# Nanobody mutations at the interface with a DUF5069 protein

The target is a DUF5069 domain-containing protein from Nitrospirota.

Target sequence: MQLDDLCSKGDEAVTSALRSPRERLGGYLLLPRLIDKVRLHAQGTLPPEYVGNLLKPTGSTLDSRFLAFTGLDAEKLREAILTAKNDDAVLAWVERHAISHNPSEKEAWAEEIATYRPTPEMAEYRKKIYPELAGKVDLASISVLDMIDLDEGRIPTR

Starting nanobody (VHH), numbered sequentially: EVQLVESGGGVVQPGGSLRLSCAASGFTFYTYNYYWYRQAAGIERELIAAIYRRYRINYVDSVKGRFTISRDNSENTMYLQMNSLRAEDTGLYYCAREEHPPVDVIYGKPEISWGQGTLVTVSS

This is the structural model for those sequences.
């Protein structure tokens, strides 16, 4: 039990190195966070709970929605991130290879992600997987982006 | 893919105890949600105990106080300690795991991986 608590505290310290899913780069929601996850994974410091969904091209994950919106290949994007000197070099690669979107289309996509509402079944599931938050926040009424920011300590509980 | 192997089932008298184990293959620890289900003859599988990320635990009312779920992260193994067993506890016991960690998921419609089950018989 105490060893598990120490592991959780170590995971919290590493997750403070992840940017919020609300941050954007070149108008692309999620991209700063995705860059951070890829870099931390290559360094062996991404917490294991983040690894299983990293750059999955299918399913109901944030990364799969980014890949679907941009049309990018997951392995090529990983390689681009790891070889880039900085975030701007990643953005330049993304802009060359992604399906073209103007600023209004990027904004509409970001709003779509930010305004998802859980089904009743998902709301009950969230209460089970985020027990520290379930008594403090109405998990049925917040976005997945806010839930992540609450879980990772970027915004306070009420 | 994860493989889940249950063990520890057997025949026990009412009031007795058993400890079930569920060994999980692959790289994973406390990041996944794990479950125990049971299935009596002719009945659908029922969830009886769960251990969620950050070690939150739930039980159905019929087993509260008698069953204890736990996890050994170093052995990648989940346990179900069953005490004060009753005839109605007889059934096939399955461990189960969600296929994906819950982090960064937009929809929480989990896909479940199942073990083969271990038989528990409570009879005199």
């Amino acid at each position: 039990m105490q060893l598990d608590d120490l592991c959780s505290k170590g995971d919290e310290a590493v997750t403070s190195a992840l940017r919020s899913p609300r941050e954007r780069l070149g108008g692309y929601l999620l991209l700063p966070r995705l860059i951070d996850k890829v870099r931390l994974h290559a360094q062996g410091t991404l917490p294991p709970e983040y690894v299983g969904n990293l750059l999955k091209p299918t399913g109901s994950t944030l990364d799969s929605r980014f890949l679907a919106f941009t049309g990018l290949d997951a392995e090529k994007l990983r390689e681009a991130i790891l070889t880039a000197k900085n975030d701007d070099a990643v953005l330049a690669w993304v802009e060359r290879h992604a399906i073209s979107h103007n600023p209004s289309e990027k904004e509409a996509w970001a709003e779509e992600i930010a305004t998802y509402r859980p089904t009743p079944e998902m709301a009950e599931y969230r209460k089970k997987i985020y027990p520290e938050l379930a008594g403090k926040v109405d998990l049925a009424s917040i976005s997945v982006l806010d839930m992540i920011d609450l879980d990772e300590g970027r915004i306070p509980t009420r | 893919e994860v493989q889940l192997v249950e063990s520890g089932g057997g025949v026990v008298q009412p009031g007795g105890s058993l400890r079930l184990s569920c060994a999980a293959s692959g790289f994973t620890f406390y990041t996944y949600n794990y479950y125990w289900y049971r299935q009596a003859a002719g009945i659908e599988r029922e969830l009886i105990a769960a251990i969620y990320r950050r070690y939150r635990i739930n039980y159905v009312d019929s087993v509260k106080g008698r069953f204890t779920i736990s996890r050994d992260n170093s052995e990648n193994t989940m346990y179900l300690q069953m005490n004060s067993l009753r005839a109605e506890d007889t059934g096939l016991y399955y461990c189960a795991r969600e296929e994906h960690p819950p982090v960064d998921v937009i929809y929480g419609k989990p896909e479940i991986s199942w073990g083969q089950g271990t038989l528990v018989t409570v009879s005199s």

All structures and outcomes below are computed predictions, and none has been checked by experiment.

## CDR3 and the basic patch at target Arg33 and Lys37

The first candidate adds Tyr55Arg + His100Ser + Asp104Tyr to the starting binder, the initial template. Tyr55 grazes target Asp4, and His100 hydrogen-bonds to target Lys56. Asp104 forms salt bridges with target Arg33 and Lys37 and a backbone hydrogen bond with Leu62. The candidate ranks lower and cannot be placed reliably on the target. Loss of the salt bridges is a plausible cause.

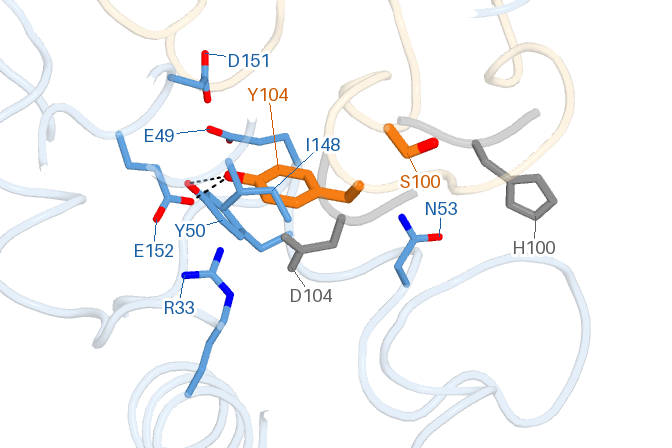
Asp104Tyr and His100Ser, with old side chains gray, new ones orange and target residues, including Arg33, Asn53 and Asp151, blue. The close-ups each come from a single predicted structure, whose polar contacts are dashed; the discussion ignores those that don't recur across predictions.

Arg56Glu + Asp104Thr + Val105Ile alters the same aspartate, along with Arg56, which rests on target Pro131, and Val105, which skims target Ser60 and Thr61. The combination is expected to reduce affinity. Its binding mode is uncertain, but neutral threonine cannot replace an ion pair.

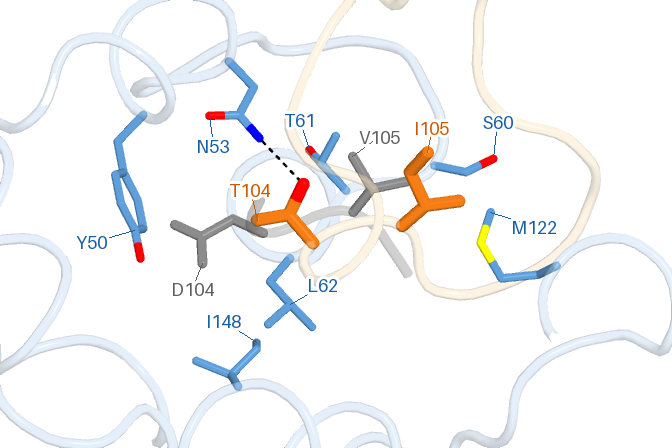
Asp104Thr and Val105Ile near target Asn53, Ser60, Thr61 and Leu62.

Arg56Leu + Asp104Gln + Val105Thr replaces the same three residues. It is inferior by the score, with no dependable pose. Glutamine can hydrogen-bond but is uncharged, so polarity alone may be insufficient at binder position 104.

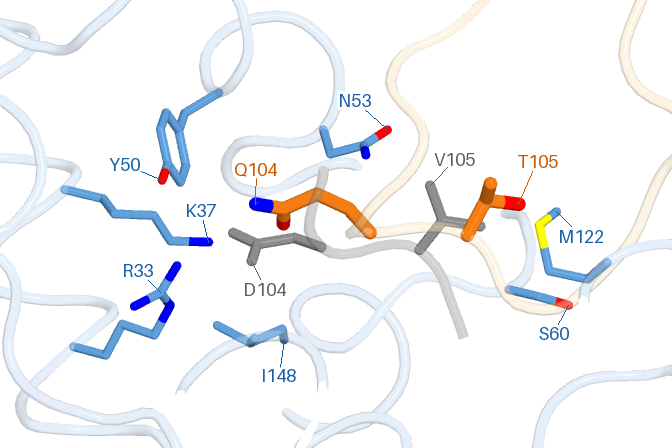
Asp104Gln and Val105Thr beside target Arg33, Lys37 and Ser60.

In Tyr55Arg + Pro101Lys + Asp104Arg, the newly varied residue is Pro101, whose backbone hydrogen-bonds to target Asn53. The modelled interface deteriorates, and its geometry is unresolved. Arg104 would probably be repelled by target Arg33 and Lys37.

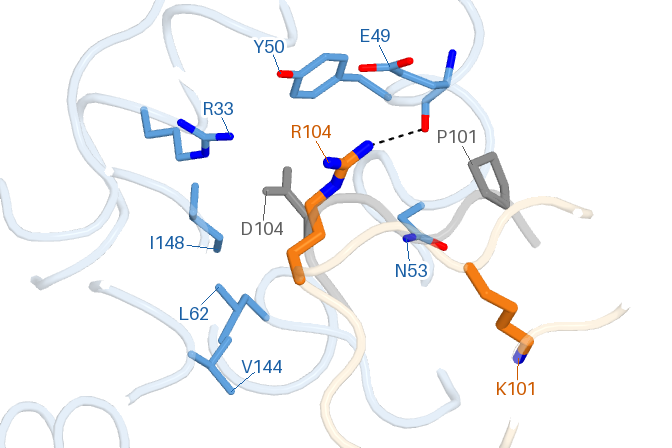
Asp104Arg and Pro101Lys with target Arg33, Glu49 and Asn53.

## CDR2, CDR3 and the surface from target Tyr116 to Glu132

Tyr52Leu + Tyr107Asp + Gly108Pro removes tyrosines lying against target Lys128 and Ile129 (Tyr52) and Ser60 (Tyr107), plus a glycine that just reaches target Met122. This candidate ranks higher and becomes the template. Leu52 retains target Ile129, Asp107 meets target Tyr116, and Pro108 sits against target Met122. Binder Arg54 also gains a salt bridge to target Glu49. Proline may stiffen the loop while adding nonpolar contact, although its contribution is not isolated.

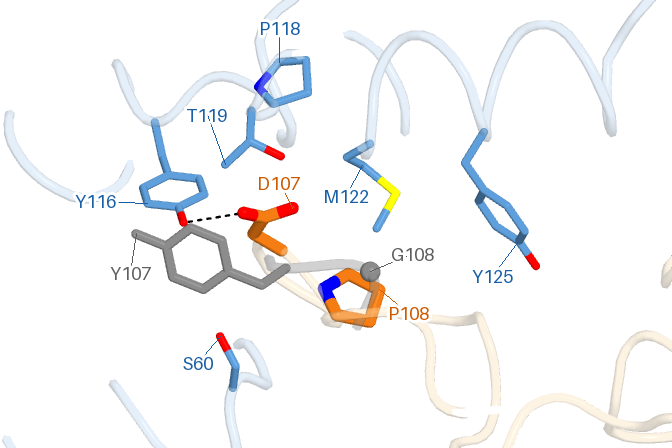
Tyr107Asp and Gly108Pro near target Ser60, Tyr116 and Met122.

Next is Arg54Gly + Asn58Tyr + Ile106Leu. Arg54 pairs with target Glu49 and Asp151, Asn58 contacts target Pro131, and Ile106 nestles among target Thr61, Leu62, Arg65 and Tyr116. The mutations are expected to reduce affinity, and no clear pose emerges. Glycine forfeits the charge pairing, while leucine's different branching may fit less well.

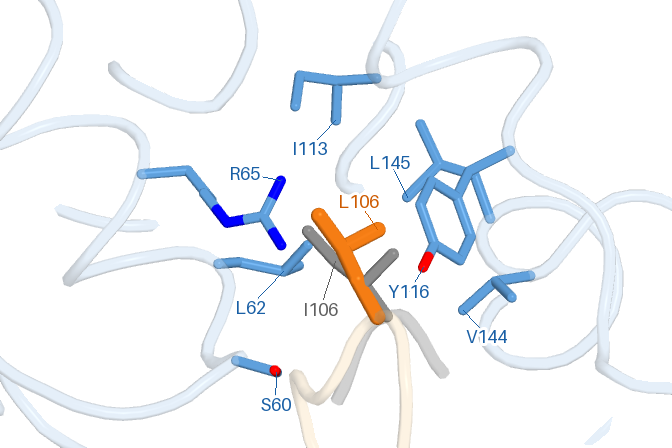
Ile106Leu among target Leu62, Arg65, Tyr116 and Val144.

Asp104Leu + Asp107Ser + Pro108Asn changes the binder's partners for the target's basic patch, Tyr116 and Met122, respectively. The result ranks far lower and lacks a credible pose. Removing both carboxylates and the proline probably costs electrostatic attraction and loop rigidity together.

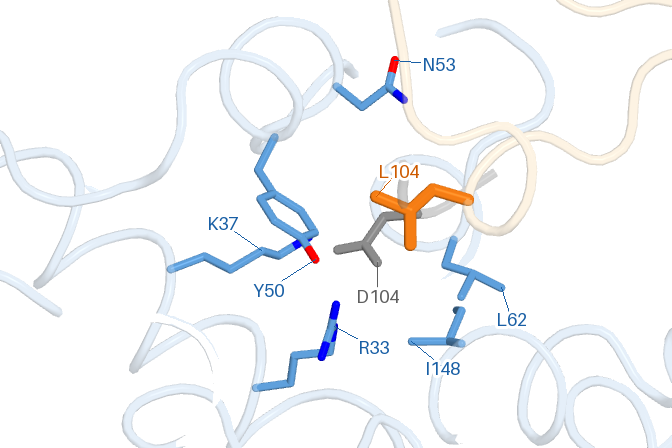
Asp104Leu beside target Arg33, Lys37 and Leu62.

Tyr30Thr + Arg56Gly affects Tyr30, in glancing contact with target Pro48, and Arg56, now against target Tyr130 and salt-bridged to Glu132 and Asp151. The pair is inferior by the score, and the binder's placement is uncertain. Arg56 has more contacts to lose, making it the likelier cause.

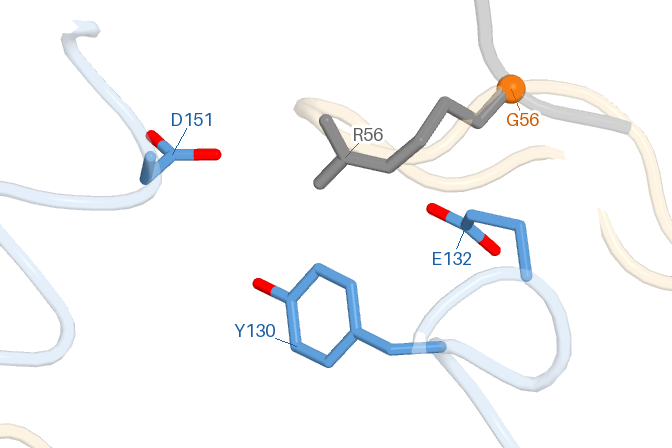
Arg56Gly, overlaid on the template's pose, with target Tyr130, Glu132 and Asp151.

Glu98Asp + His100Asn + Val105Gln lies wholly in CDR3. Glu98 hydrogen-bonds to target Tyr125, His100 now has no consistent partner, and Val105 only brushes the target. The modelled interface improves, and all three mutations are carried forward. Asp98 keeps the bond to target Tyr125, Asn100 adds one through its backbone, and Gln105 remains loosely engaged. Binder Asp104 now also presses against target Lys37 and is no longer close to the like-charged target Asp63, suggesting a better-seated loop.

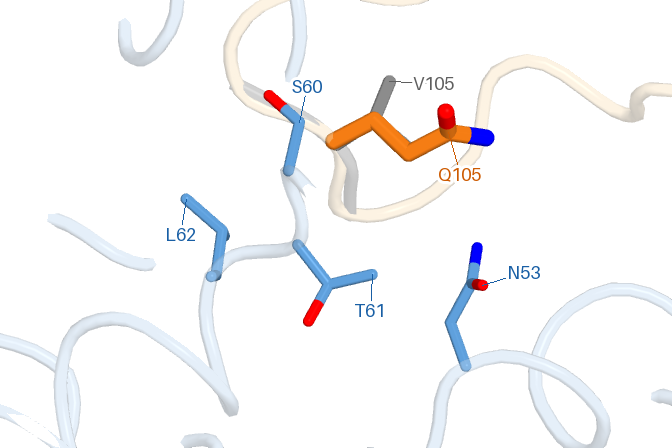
Val105Gln near target Asn53, Ser60, Thr61 and Leu62.

## The loops facing target Glu49, Ile129 and Asp151

Thr31Ala + Pro102Gly trims Thr31, which lies on target Pro48 and Glu49, and Pro102, which touches target Ile129. The candidate ranks lower. Ala31 keeps only target Pro48, and Gly102 has no persistent contact, although binder Arg53 gains packing with target Glu49. Smaller side chains and a looser loop could explain the decline.

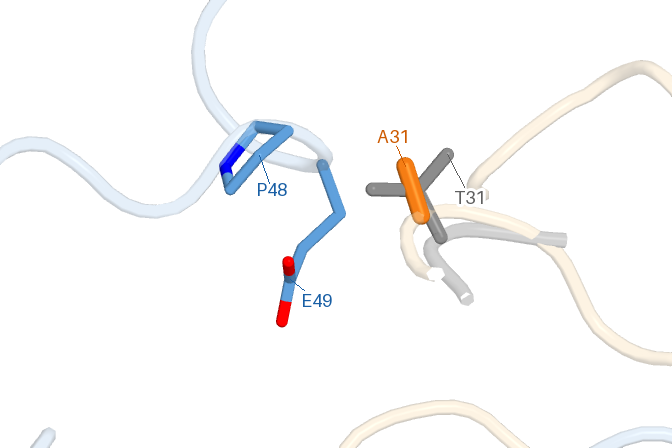
Thr31Ala next to target Pro48 and Glu49.

Arg54Val + Asp104Ser + Pro108Ile replaces the binder's salt-bridging residues at both the acidic and basic patches, plus the proline against target Met122 and Tyr125. The modelled interface deteriorates sharply, leaving no trustworthy pose. Losing charge complementarity at two sites is the likely reason.

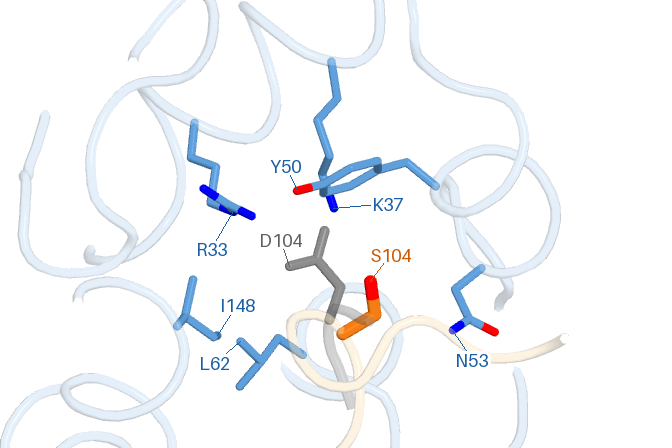
Asp104Ser with target Arg33, Lys37 and Leu62.

In Thr28Trp + Arg56Tyr + Gln105Ser, the outgoing Thr28 touches target Pro48, Arg56 engages target Ile129, Tyr130 and Glu132, and Gln105 makes only light contact. This set is expected to reduce affinity. The binder shifts, with Trp28 on target Val51, Tyr56 on target Pro131 and hydrogen-bonded to Glu132, and Ser105 still loosely engaged. These contacts apparently do not repay the lost salt bridge and the contacts lost by binder Leu52, Asn58 and Asn100.

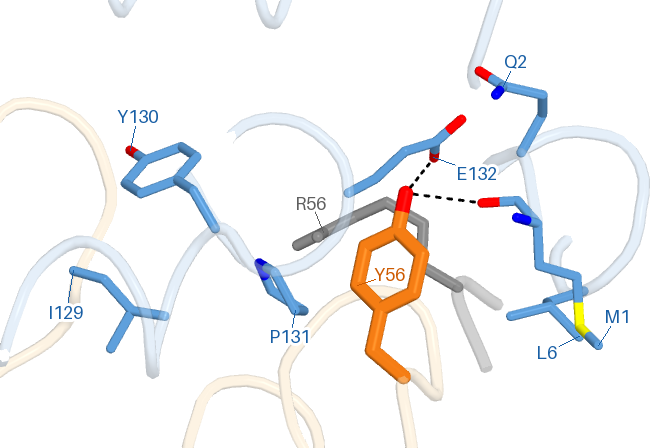
Arg56Tyr beside target Ile129, Tyr130, Pro131 and Glu132.

Arg56Phe + Val103Tyr + Asp107Asn changes that arginine again. Val103 fits against target Glu49 and Tyr50, and the Asp107 backbone bonds to target Ser60. By the score the candidate is far inferior, and its pose is unresolved. Tyrosine may be too bulky for the valine's site, compounding the removal of two charges.

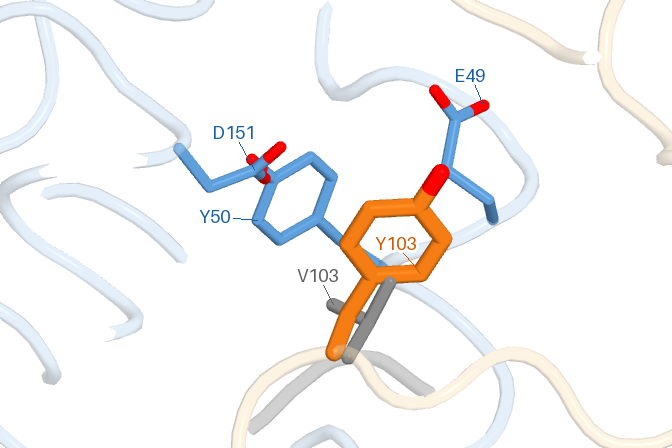
Val103Tyr near target Glu49, Tyr50 and Asp151.

Arg53His + Tyr55Thr exchanges an arginine salt-bridged to target Glu49 and Asp151 and a tyrosine without a stable partner. The candidate is superior by the score and becomes the template. His53 lies against target Ile129 and Tyr130, hydrogen-bonding to the latter, while Thr55 grazes target Leu6. Binder Thr31 gains hydrogen bonds to the target backbone at Glu49 and Gly52, though Asp98 loses target Tyr125 and Arg56 its bond to target Ile129. With binder Arg54 and Arg56 nearby, a third arginine may be dispensable, leaving room for a compact ring.

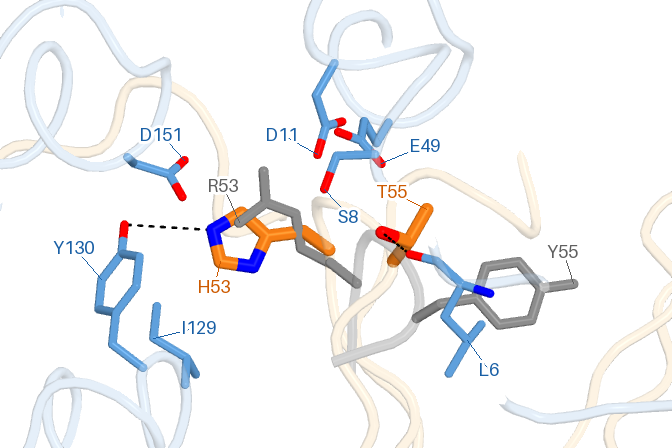
Arg53His and Tyr55Thr with target Leu6, Glu49, Ile129, Tyr130 and Asp151.

Tyr30Arg + Arg54His + Pro101Ala follows. Tyr30 rests on target Pro48, Arg54 pairs with target Asp151, and Pro101 lies over target Gly52 and Asn53. The modelled interface deteriorates. Arg30 and Ala101 keep most of the earlier contacts, and His54 hydrogen-bonds to target Asp11, but the salt bridge is gone. The pose also moves and binder Thr31 loses its hydrogen bonds; either loss could be responsible.

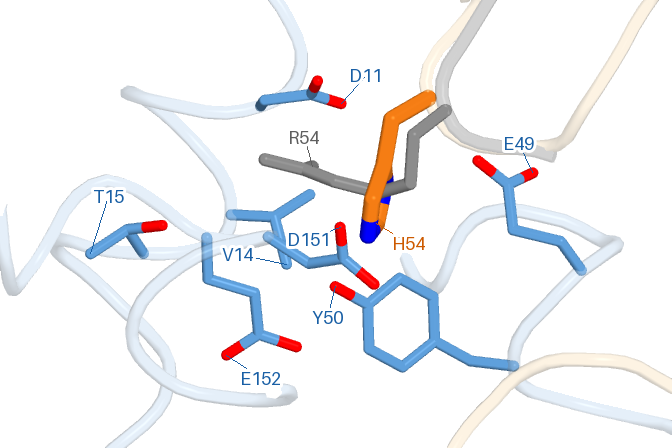
Arg54His among target Asp11, Glu49, Tyr50 and Asp151.

## Backbone contacts at target Glu49, Gly52 and Ser60

Thr31Ala + Pro102Gly recurs on the current template, where Thr31 bonds to the backbone of target Glu49 and Gly52, and Pro102 only skims target Tyr125 and Ile129. This time it ranks far lower. Both new residues scarcely reach the target, and binder Tyr37 and Leu52 lose their contacts with target Lys128 and Ile129. The larger penalty probably reflects the hydrogen bonds Thr31 has acquired, showing how a mutation's cost can depend on its background.

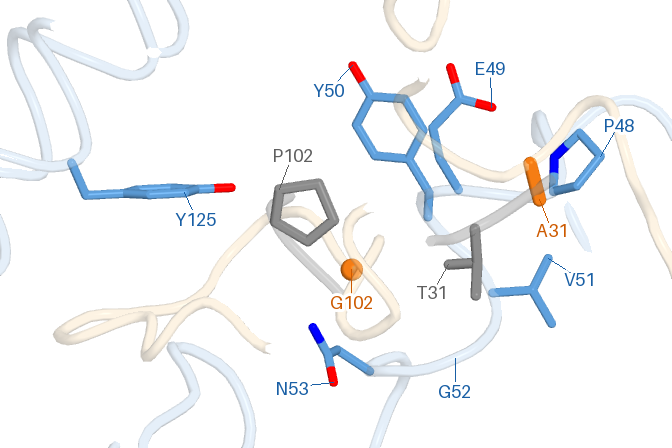
Thr31Ala and Pro102Gly near target Pro48, Glu49, Gly52 and Asn53.

Thr55Ser + Gln105Leu + Asp107Tyr alters two lightly engaged residues and Asp107, which now hydrogen-bonds to target Ser60 and Tyr116. It is expected to reduce affinity. Ser55 and Leu105 contribute little contact, while Tyr107 spreads over target Tyr116, Arg117 and Thr119 without those bonds. The binder shifts and Thr31 again loses its hydrogen bonds, perhaps because the larger ring displaces the loops.

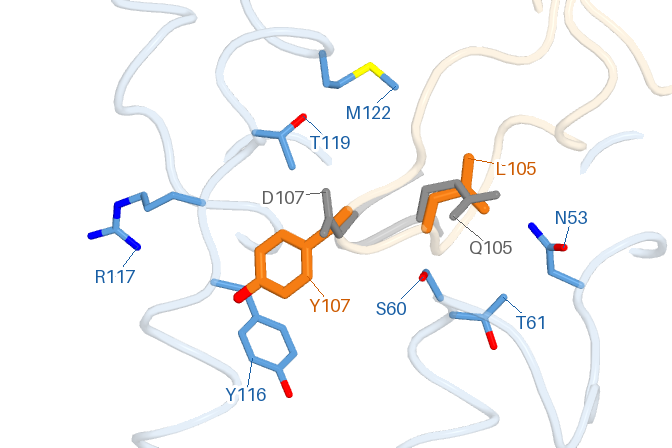
Asp107Tyr and Gln105Leu beside target Ser60, Tyr116, Arg117 and Thr119.

## The whole interface

The best design carries Tyr52Leu + Arg53His + Tyr55Thr + Glu98Asp + His100Asn + Val105Gln + Tyr107Asp + Gly108Pro. It ranks far higher than the starting nanobody, and its interface is predicted with moderate confidence.

Final sequence: EVQLVESGGGVVQPGGSLRLSCAASGFTFYTYNYYWYRQAAGIERELIAAILHRTRINYVDSVKGRFTISRDNSENTMYLQMNSLRAEDTGLYYCARDENPPVDQIDPKPEISWGQGTLVTVSS

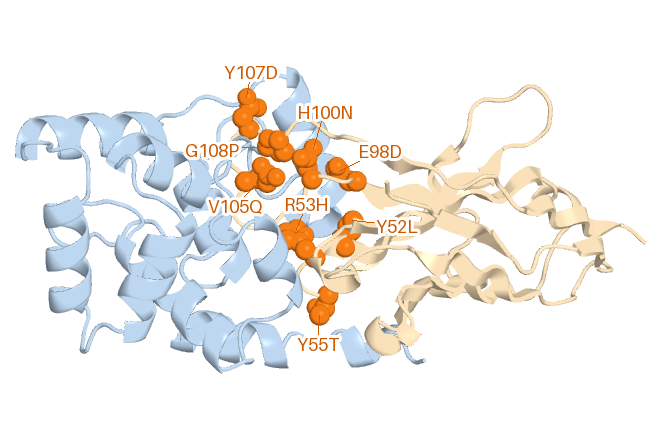
The final complex, with the target pale blue, the binder pale orange and side chains that differ from the start as orange spheres.

The predictions favor a binder that complements both charged patches: Asp104 facing target Arg33 and Lys37, and Arg54 and Arg56 facing the acidic surface at target Asp151 and Glu132. Every candidate replacing one of these ranks lower, although mutations always come in groups, so individual roles remain inferences.

Around these anchors, the models prefer modestly sized side chains. Nonpolar Val103 fits against target Tyr50, Ile106 against target Leu62 and Tyr116, Pro108 against target Met122 and Tyr125, and Leu52 against target Ile129. Polar Thr31, His53 and Asp107 supply hydrogen bonds to the target's Glu49 and Gly52 backbone, Tyr130 and Tyr116, respectively.

The predictions argue against neutralizing or reversing the anchor charges, placing bulky aromatics at binder positions 103 or 107, and trimming Thr31 together with Pro102.